Mutating an antibody Fv against an Amycolatopsis PE domain-containing protein

The target is a PE domain-containing protein from Amycolatopsis: MATGGADPAGSGFAMDAAGLTAVIRLWEDQLAQVVADGREIEEILAVFRAPGTDPASVEYAAAGADSLRTLREQNESMRRYVQDYLGRLRTARDRTVEADRANADLGRLR

The starting Fv, with heavy chain (HC) and light chain (LC) each numbered sequentially: VH: EVQLLESGGGLVQPGGSLRLSCAASGLTFSDGNLTWVRQAPGKGLEWVSGILVRLNIIYYADSVKGRFTISRDNSKNTLYLQMNSLRAEDTAVYYCAKDEKRTTTLDYWGQGTLVTVSS VL: DIQMTQSPSSLSASVGDRVTITCRSSQGIGAYFAWYQQKPEKAPQSLIYAASILHSGVPSRFSGSGSGTDFTLTISNLQPEDFATYYCQQYLSNPYTFGGGTKVEIK

The predicted pose of the binder on its target:
């Protein structure tokens, strides 16, 4: 669901500060979900054990743990992407708020 | 709303025992991260014990392991901390806390109950 | 156990200032990191979770950043109600340890 590739600070489409705030909230919800999913993966890994000591049980558990570690890596990649994208959105909003302040000050000088 | 209310604190001699209770309203102890945190007078926060309900895992800080027991009673919507072999360094305000949904962070806090361990 | 080293232990500031508090973990914790605020004689309150997400009702002058081992809390345009003690916490693995606290005092 991530939009990828777009740089909100550099796009040909400008958003006002209220629009950027709404988009930031949607992406904060996504970050919260990604972090919660990652926490669940960590909880399962912490308690994941082979059902017995025979070679088949040990091999099954090893494959399961490897799958969980792959999910952890994928989850962490998504978290980094979303957190970085949020940083760029927040910078774009801050620039928009500062420009709006400067324009309001110019109006007052008249 | 949500309310967590601790009780059972008081003055006790070293080596004594107390049981703390935390009654919940507006939320349930049937899921989530259920936690006891303490704060010695003038000091910082110390995580003491918790239950991760979904996986039925109980954890203790090394400083209390073997002396304290966390438990819950879902029918009474109550979290407990049984404290045995109390020491002077256990003197603190004890807070009951719980996460909201899946945050794992401590989003709801009680007002605390004071435990004083002194001769 | 994961150690959380919080700095500074106290600071003095004026209303309107920007303040920054740091917290370092003894090992990588991803973004399993939270900030709490505690006023005198009160229970702590959640400010930020997942390193950077403001808890509901927290003013936007608070912000959190970082991942891995180094985390910051920034309060812009400090208000009278922000004079309090702030605690960081890791929640990657039990025990979910706290930092030692930072007392923010009026100058």
């Amino acid at each position: 669901m991530a939009t990828g590739g777009a740089d909100p600070a550099g796009s040909g489409f400008a958003m006002d500060a209220a629009g950027l705030t709404a988009v930031i909230r949607l992406w904060e919800d996504q970050l919260a979900q990604v972090v919660a999913d990652g926490r669940e993966i960590e909880e399962i890994l912490a308690v994941f054990r082979a059902p017995g000591t025979d070679p088949a049980s040990v091999e099954y558990a090893a494959a399961g743990a490897d799958s969980l570690r792959t999910l952890r890596e994928q989850n962490e990649s998504m978290r980094r992407y979303v957190q970085d994208y949020l940083g760029r959105l927040r910078t774009a909003r801050d620039r928009t708020v500062e420009a709006d302040r400067a324009n309001a000050d110019l109006g007052r000088l008249r | 709303e949500v309310q967590l209310l601790e009780s059972g604190g008081g003055l006790v001699q070293p080596g004594g025992s107390l049981r703390l209770s935390c009654a919940a309203s507006g939320l349930t102890f049937s899921d989530g991260n259920l936690t006891w945190v303490r704060q010695a007078p003038g000091k910082g926060l110390e995580w003491v014990s918790g239950i991760l309900v979904r996986l039925n895992i109980i954890y203790y800080a090394d400083s209390v392991k073997g002396r304290f027991t966390i438990s819950r009673d879902n029918s009474k919507n109550t979290l407990y901390l049984q404290m045995n072999s109390l020491r002077a360094e256990d003197t603190a305000v004890y807070y009951c806390a719980k996460d909201e949904k899946r945050t794992t962070t401590l989003d709801y806090w009680g007002q605390g109950t004071l435990v004083t361990v002194s001769s | 156990d994961i150690q959380m080293t919080q700095s500074p232990s106290s600071l003095s500031a004026s209303v309107g200032d920007r303040v920054t508090i740091t917290c370092r973990s003894s090992q990588g914790i991803g973004a399993y990191f939270a900030w709490y605020q505690q006023k005198p004689e009160k229970a702590p309150q959640s400010l930020i979770y997942a390193a950077s997400i403001l808890h509901s009702g927290v003013p936007s002058r608070f912000s959190g950043s970082g991942s891995g081992t180094d985390f910051t809390l920034t309060i812009s345009n400090l208000q009278p109600e922000d004079f309090a003690t702030y605690y960081c916490q890791q929640y990657l693995s039990n025990p979910y340890t706290f930092g030692g606290g930072t007392k923010v005092e009026i100058k």

All structures and binding outcomes here are computed, and none is measured.

Round 1. In the LC Gly30Tyr variant, predicted recognition of the target is improved over the starting design. Glycine at this CDR-L1 position makes no steady contact, whereas tyrosine packs against target Arg72 and Glu76, and LC Tyr32 now reaches target Glu42. The ring probably helps by covering the long side chains on this helical surface. The variant becomes the running best.

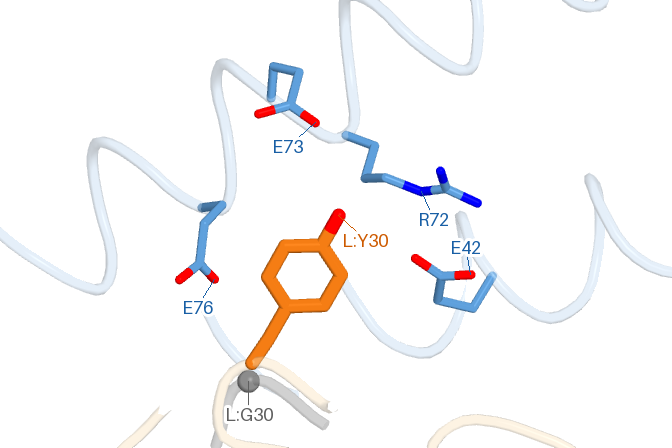
LC Gly30Tyr near target Glu42, Arg72, Glu73 and Glu76, with the old side chain gray, the new one orange and target residues blue. Only one of the repeated predictions is pictured each time, with dashes for its possible hydrogen bonds; the text follows the consensus of the predictions, so the two can differ.

Round 2. With HC Asn33Leu, predicted binding comes out about equal to the running best. Neither residue holds a contact from this CDR-H1 position. Elsewhere, HC Tyr59 gains a hydrogen bond to target Glu43, while LC Tyr32 leaves target Glu42. The mutation is set aside.

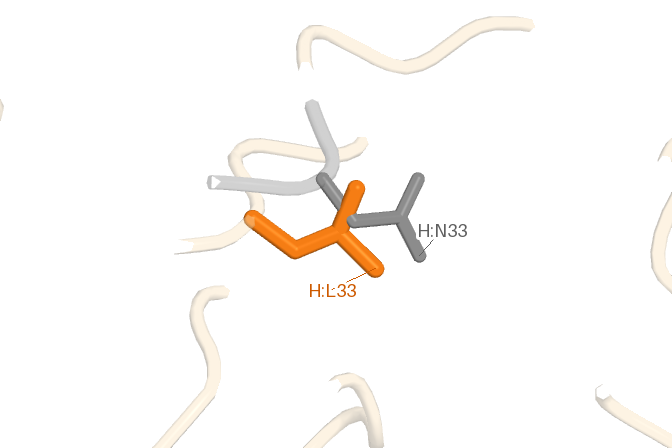
HC Asn33Leu, with no target residue close enough to draw.

Round 3. LC Ser52Asp is predicted to leave affinity about as is. The CDR-L2 serine only grazes the target, while aspartate packs and hydrogen-bonds with target Gln83 and forms a salt bridge with target Arg90. Possibly offsetting this, HC Thr104 and LC Tyr32 lose contacts with target Arg39, and the latter also with target Glu42. Serine stays.

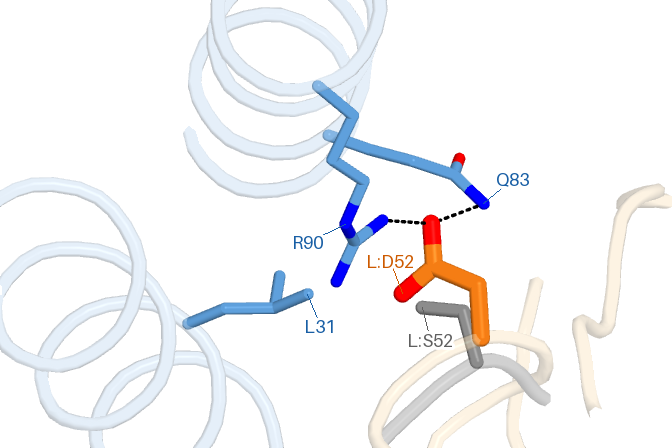
LC Ser52Asp near target Leu31, Gln83 and Arg90.

Round 4. The variant with LC Ser52Leu and LC Tyr91Glu is modelled as about as good a binder as the running best. Leu52 packs on target Leu31 and Gln83, with a backbone hydrogen bond to target Arg90. In CDR-L3, Glu91 gives up the tyrosine's packing and backbone hydrogen bond with target Arg39, hardly touching it despite the opposite charge. Gain and loss may cancel, and neither mutation is kept.

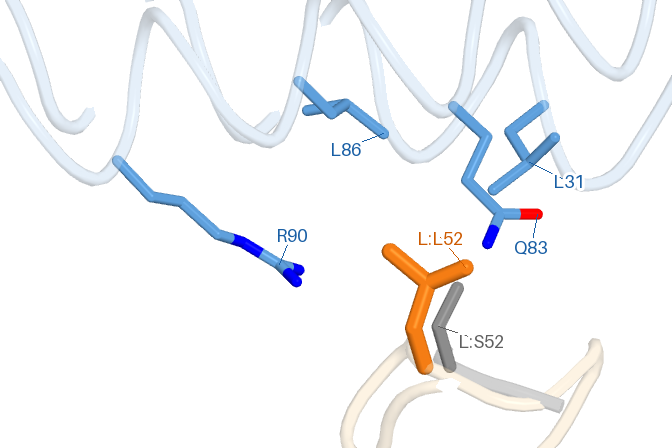
LC Ser52Leu near target Leu31, Gln83, Leu86 and Arg90.

Round 5. For HC Leu52Lys, HC Lys101Arg and LC Tyr30Gly together, the expected effect on affinity is detrimental. In CDR-H2, Lys52 keeps the leucine's packing on target Glu43 and adds a salt bridge, but sits near the like charge of target Arg39. HC position 101, in CDR-H3, makes no steady contact either way. Gly30 loses target Arg72 and Glu76, which round 1 suggests could be enough to explain the decline. All three are dropped.

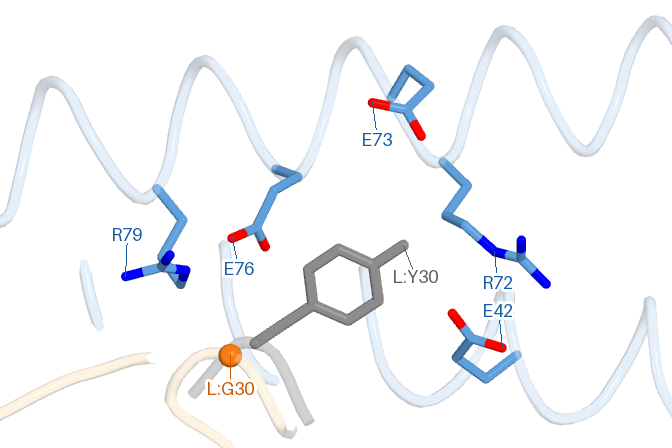
LC Tyr30Gly near target Glu42, Arg72, Glu73, Glu76 and Arg79.

Round 6. Once HC Arg54Gly, LC Tyr30Leu and LC Tyr49Gln are introduced, the Fv is predicted to become a much weaker binder. CDR-H2 loses the arginine's faint contact with target Glu40. Leu30 retains target Glu76 but not Arg72, and framework Gln49 only brushes target Ala32, where tyrosine packed. LC Tyr91 also stops packing on target Arg39, although LC Tyr96 starts to. The cost cannot be assigned to one mutation, and none is kept.

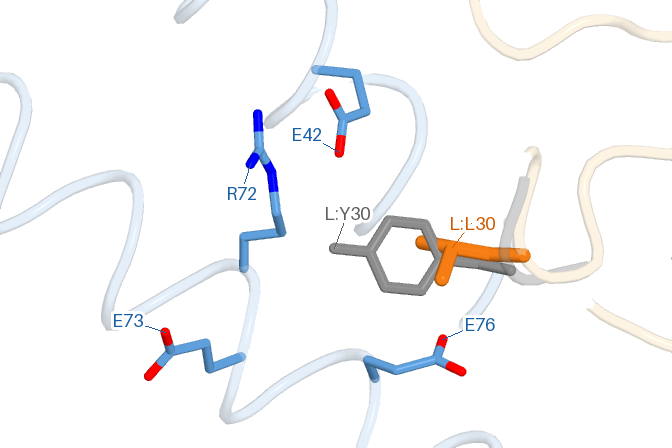
LC Tyr30Leu near target Glu42, Arg72, Glu73 and Glu76.

Round 7. In the variant with HC Leu55Phe and LC Tyr49Lys, computed recognition is about equal to that of the running best. The larger Phe55 extends CDR-H2 packing from target Glu43 to the hydrophobic Ile44 and Val47, while Lys49 loses target Ala32. One patch may be traded for another. The running best stands.

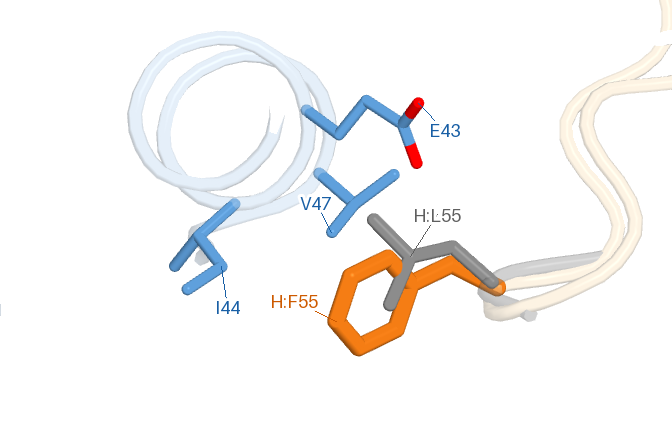
HC Leu55Phe near target Glu43, Ile44 and Val47.

Round 8. With LC Tyr32Asp, predicted binding comes out far weaker than for the running best. This CDR-L1 tyrosine packs on target Val35, Gly38, Arg39 and Glu42 and hydrogen-bonds to the backbone of Gly38 and Arg39. The variant cannot be placed reliably on the target. A ring likely suits the opening over a helical glycine, where a short acid would fill little and lie near target Glu42. Tyrosine stays.

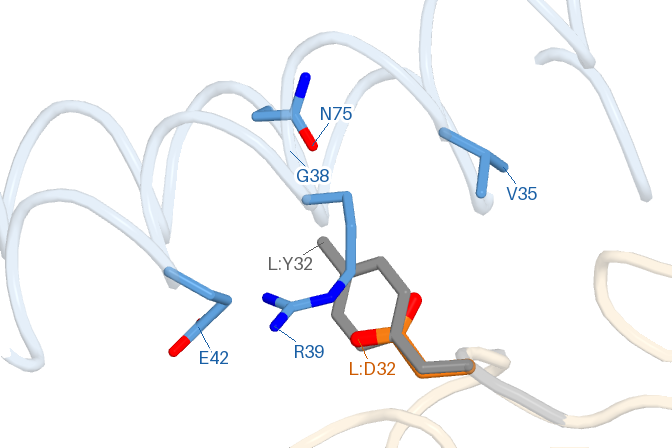
LC Tyr32Asp laid onto the earlier design's pose, near target Val35, Gly38, Arg39, Glu42 and Asn75.

Round 9. LC Tyr30Gly with LC Phe33Leu weakens predicted affinity. Position 30 again loses target Arg72 and Glu76, while neighboring position 33 has no steady contact before or after. The pose shifts, separating LC Ala31 from target Arg79 and LC Tyr32 from target Val35 and Gly38, as LC Tyr49 picks up Val35. The decline fits round 1, though Leu33 may contribute by reshaping the loop. Both are dropped.

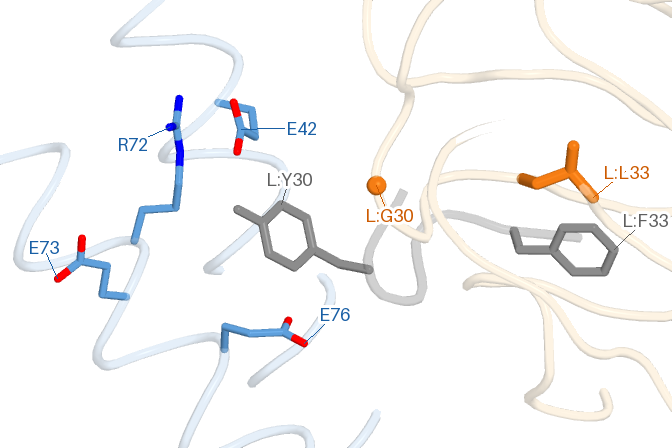
LC Tyr30Gly and LC Phe33Leu with target Glu42, Arg72, Glu73 and Glu76.

Round 10. The LC Tyr30Lys variant is expected to be about as good a binder as the running best. Lysine keeps the packing on target Glu76 and forms a salt bridge with target Glu42, but packing on target Arg72 gives way to a close approach of like charges. A long cationic side chain thus appears able to stand in for the ring. Tyrosine is retained.

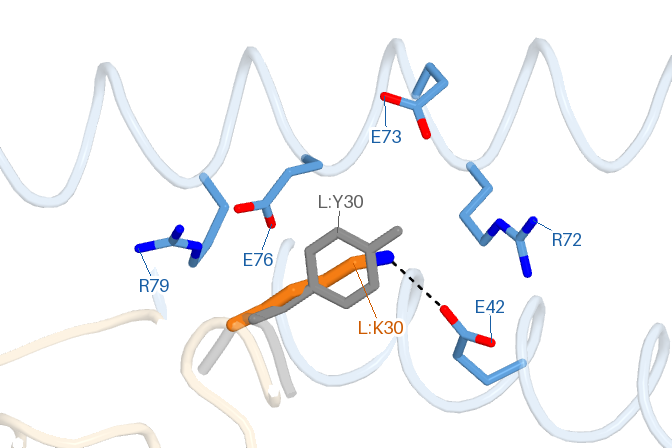
LC Tyr30Lys near target Glu42, Arg72, Glu73, Glu76 and Arg79.

Round 11. For LC Ala50Arg, the expected effect on affinity is severely detrimental. The CDR-L2 alanine packs against target Val35, and with arginine no dependable pose emerges. This close hydrophobic contact probably leaves no room for a long, charged side chain. Alanine stays.

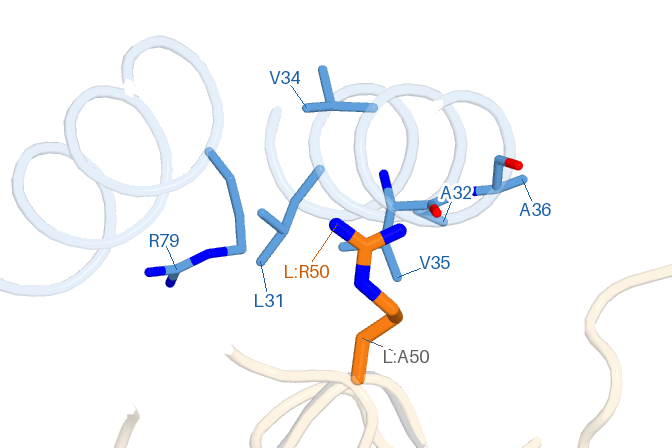
LC Ala50Arg laid onto the earlier design's pose, near target Leu31, Ala32, Val34, Val35, Ala36 and Arg79.

Round 12. Once HC Asn33Leu and LC Leu92Lys are introduced, the Fv is predicted to become a tighter binder. Where the CDR-L3 leucine only packed on target Glu42, lysine forms a salt bridge with it and a backbone hydrogen bond to target Arg39, despite the nearby positive charge of target Arg72. LC Ser52 also gains hydrogen bonds to target Arg90. HC Leu33 still makes no steady contact and was neutral alone in round 2, so Lys92 is the likelier cause. Both enter the running best.

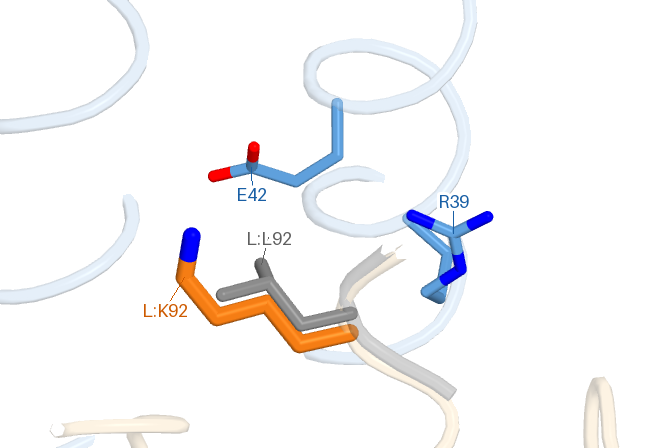
LC Leu92Lys near target Arg39 and Glu42.

Round 13. In the variant with HC Arg102Gly and LC Lys92Val, predicted recognition is far poorer than in the running best. Gly102 removes a CDR-H3 salt bridge, made at this stage with target Asp29. Val92 packs on target Glu42 but loses the salt bridge to it and the backbone hydrogen bond to target Arg39. Removing two positive charges that face acids plausibly explains the fall, though their shares are unknown. Neither mutation is kept.

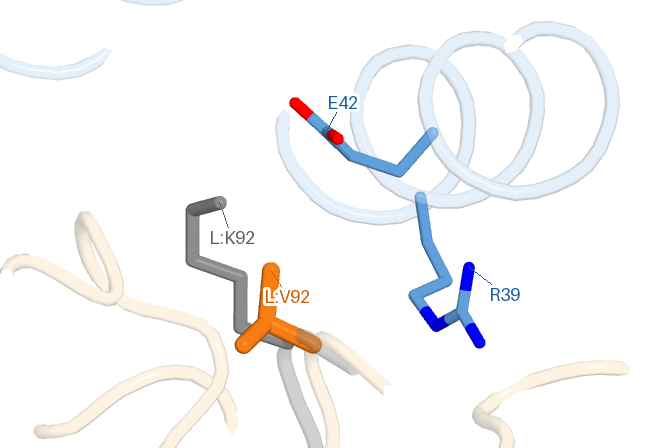
LC Lys92Val near target Arg39 and Glu42.

Round 14. With LC Ile53Val, predicted binding comes out weaker than for the running best. The CDR-L2 isoleucine spans target Glu28, Leu31 and Ala32, whereas valine, one carbon smaller, reaches only Leu31. Adjacent LC Ser52 also loses a hydrogen bond to target Arg90. This patch seems to need the extra nonpolar reach, and isoleucine stays.

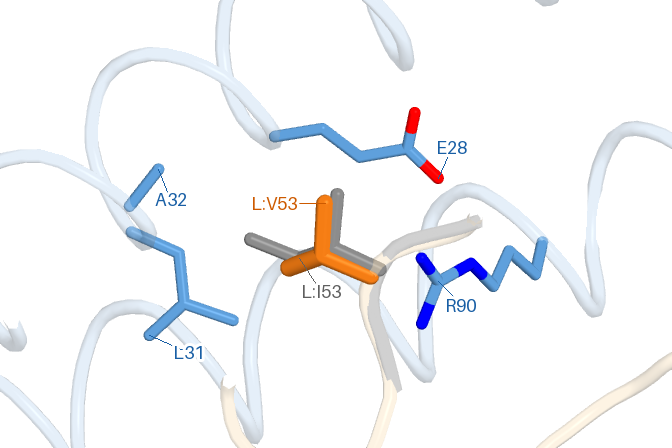
LC Ile53Val near target Glu28, Leu31, Ala32 and Arg90.

Round 15. HC Tyr59Asp leaves computed affinity about as is. The CDR-H2 tyrosine only skims target Val47, and aspartate holds no contact. Around it, HC Ile57 replaces HC Leu55 in packing on target Glu43, HC Arg54 loses its salt bridge to Glu43, and HC Arg102 switches from target Asp29 to Asp37 and Glu40. The position looks peripheral, and the mutation is set aside.

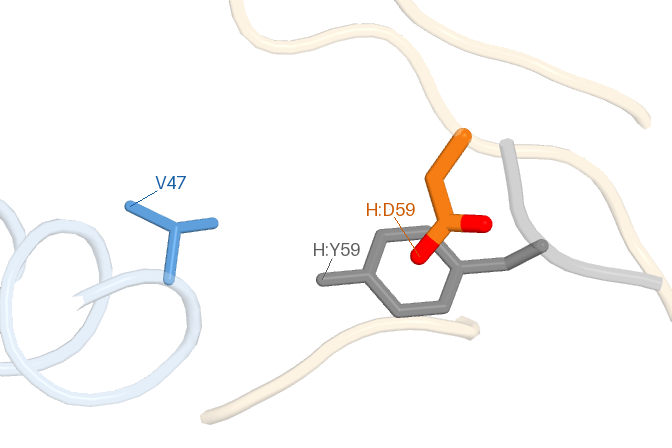
HC Tyr59Asp near target Val47.

Round 16. The variant with LC Ala31Ser and LC Tyr96Phe is modelled as a worse binder than the running best. In CDR-L1, Ser31 keeps the packing on target Arg79 and adds a hydrogen bond. In CDR-L3, Phe96 lacks the hydroxyl that hydrogen-bonded to target Arg39 and now scarcely meets it. That loss may outweigh the gain, but heavy-chain contacts also rearrange and neither mutation is tested alone. Both are dropped.

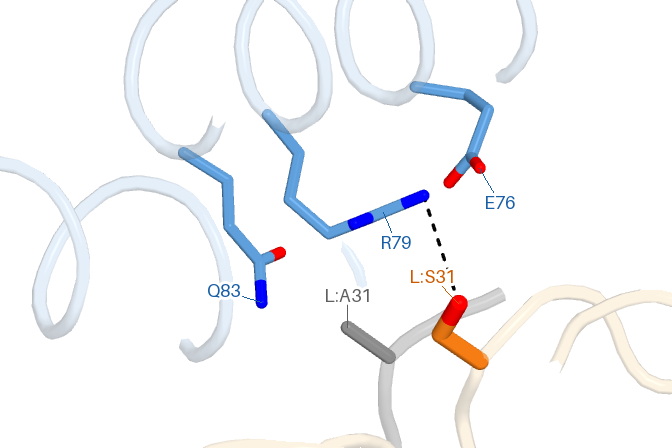
LC Ala31Ser near target Glu76, Arg79 and Gln83.

Round 17. For HC Ile57Leu, HC Thr103Arg and LC Tyr91Phe together, the expected effect on affinity is beneficial. In CDR-H2, Leu57 packs on target Val47 as isoleucine did. In CDR-H3, Arg103 just grazes target Arg39, where threonine had no steady contact. Phe91 preserves the tyrosine's packing and backbone hydrogen bond with Arg39. HC Arg102 moves from target Asp29 to Asp37 and Glu40, but it also did so in rounds 15 and 16 without benefit, so the contacts do not explain the gain. All three are carried forward.

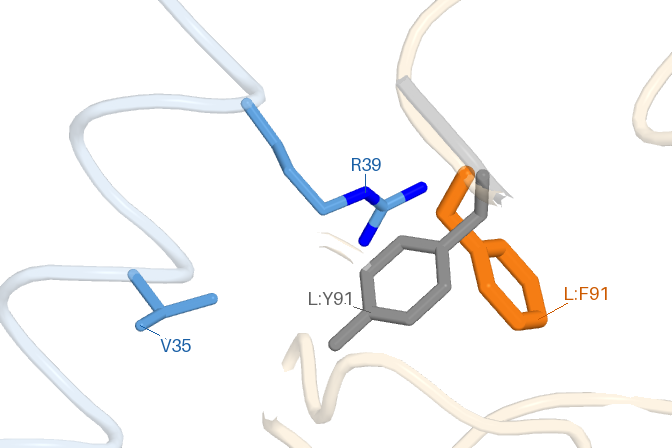
LC Tyr91Phe near target Val35 and Arg39.

The round 17 design is the overall best, with a confidently modelled interface and predicted binding far better than at the start. It carries HC Asn33Leu, Ile57Leu and Thr103Arg, and LC Gly30Tyr, Tyr91Phe and Leu92Lys.

Its sequence is: VH: EVQLLESGGGLVQPGGSLRLSCAASGLTFSDGLLTWVRQAPGKGLEWVSGILVRLNLIYYADSVKGRFTISRDNSKNTLYLQMNSLRAEDTAVYYCAKDEKRRTTLDYWGQGTLVTVSS VL: DIQMTQSPSSLSASVGDRVTITCRSSQGIYAYFAWYQQKPEKAPQSLIYAASILHSGVPSRFSGSGSGTDFTLTISNLQPEDFATYYCQQFKSNPYTFGGGTKVEIK

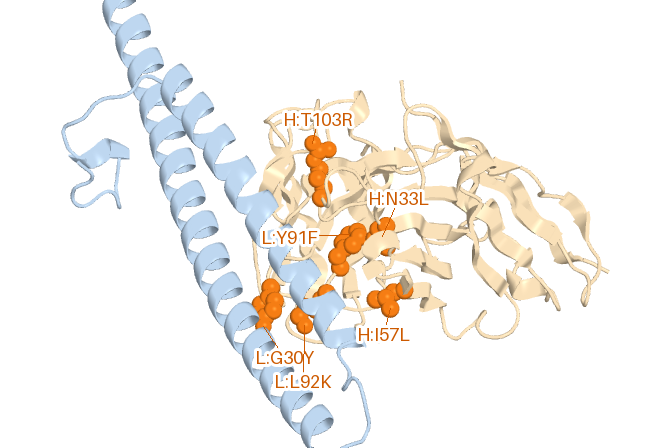
The final complex, with the target pale blue, the binder pale orange and side chains that differ from the start as orange spheres.

The predictions favor a binder that fits closely to the target helix around Val35, Gly38 and Arg39, with tyrosine at LC 32, a small residue at LC 50 and isoleucine at LC 53 covering target Glu28, Leu31 and Ala32. They favor tyrosine at LC 30 over target Arg72 and Glu76, with lysine about equivalent. An aromatic ring at LC 91 suits target Arg39, and tyrosine is the safer choice at LC 96, although its hydrogen bond is not evident in the final model.

Positive charge appears to suit the target's acids, with lysine at LC 92 facing Glu42 and, less certainly, arginines at HC 102 facing Asp37 and Glu40 and at HC 54 facing Glu40. Leucines at HC 52, 55 and 57 supply packing on target Glu43 and Val47. The predictions argue against aspartate at LC 32, arginine at LC 50, shrinking LC 30 to glycine or LC 53 to valine, and removing the charges at HC 102 and LC 92 together. An added salt bridge does not guarantee a predicted gain, as LC 52 shows, so each is best judged alongside the contacts lost elsewhere.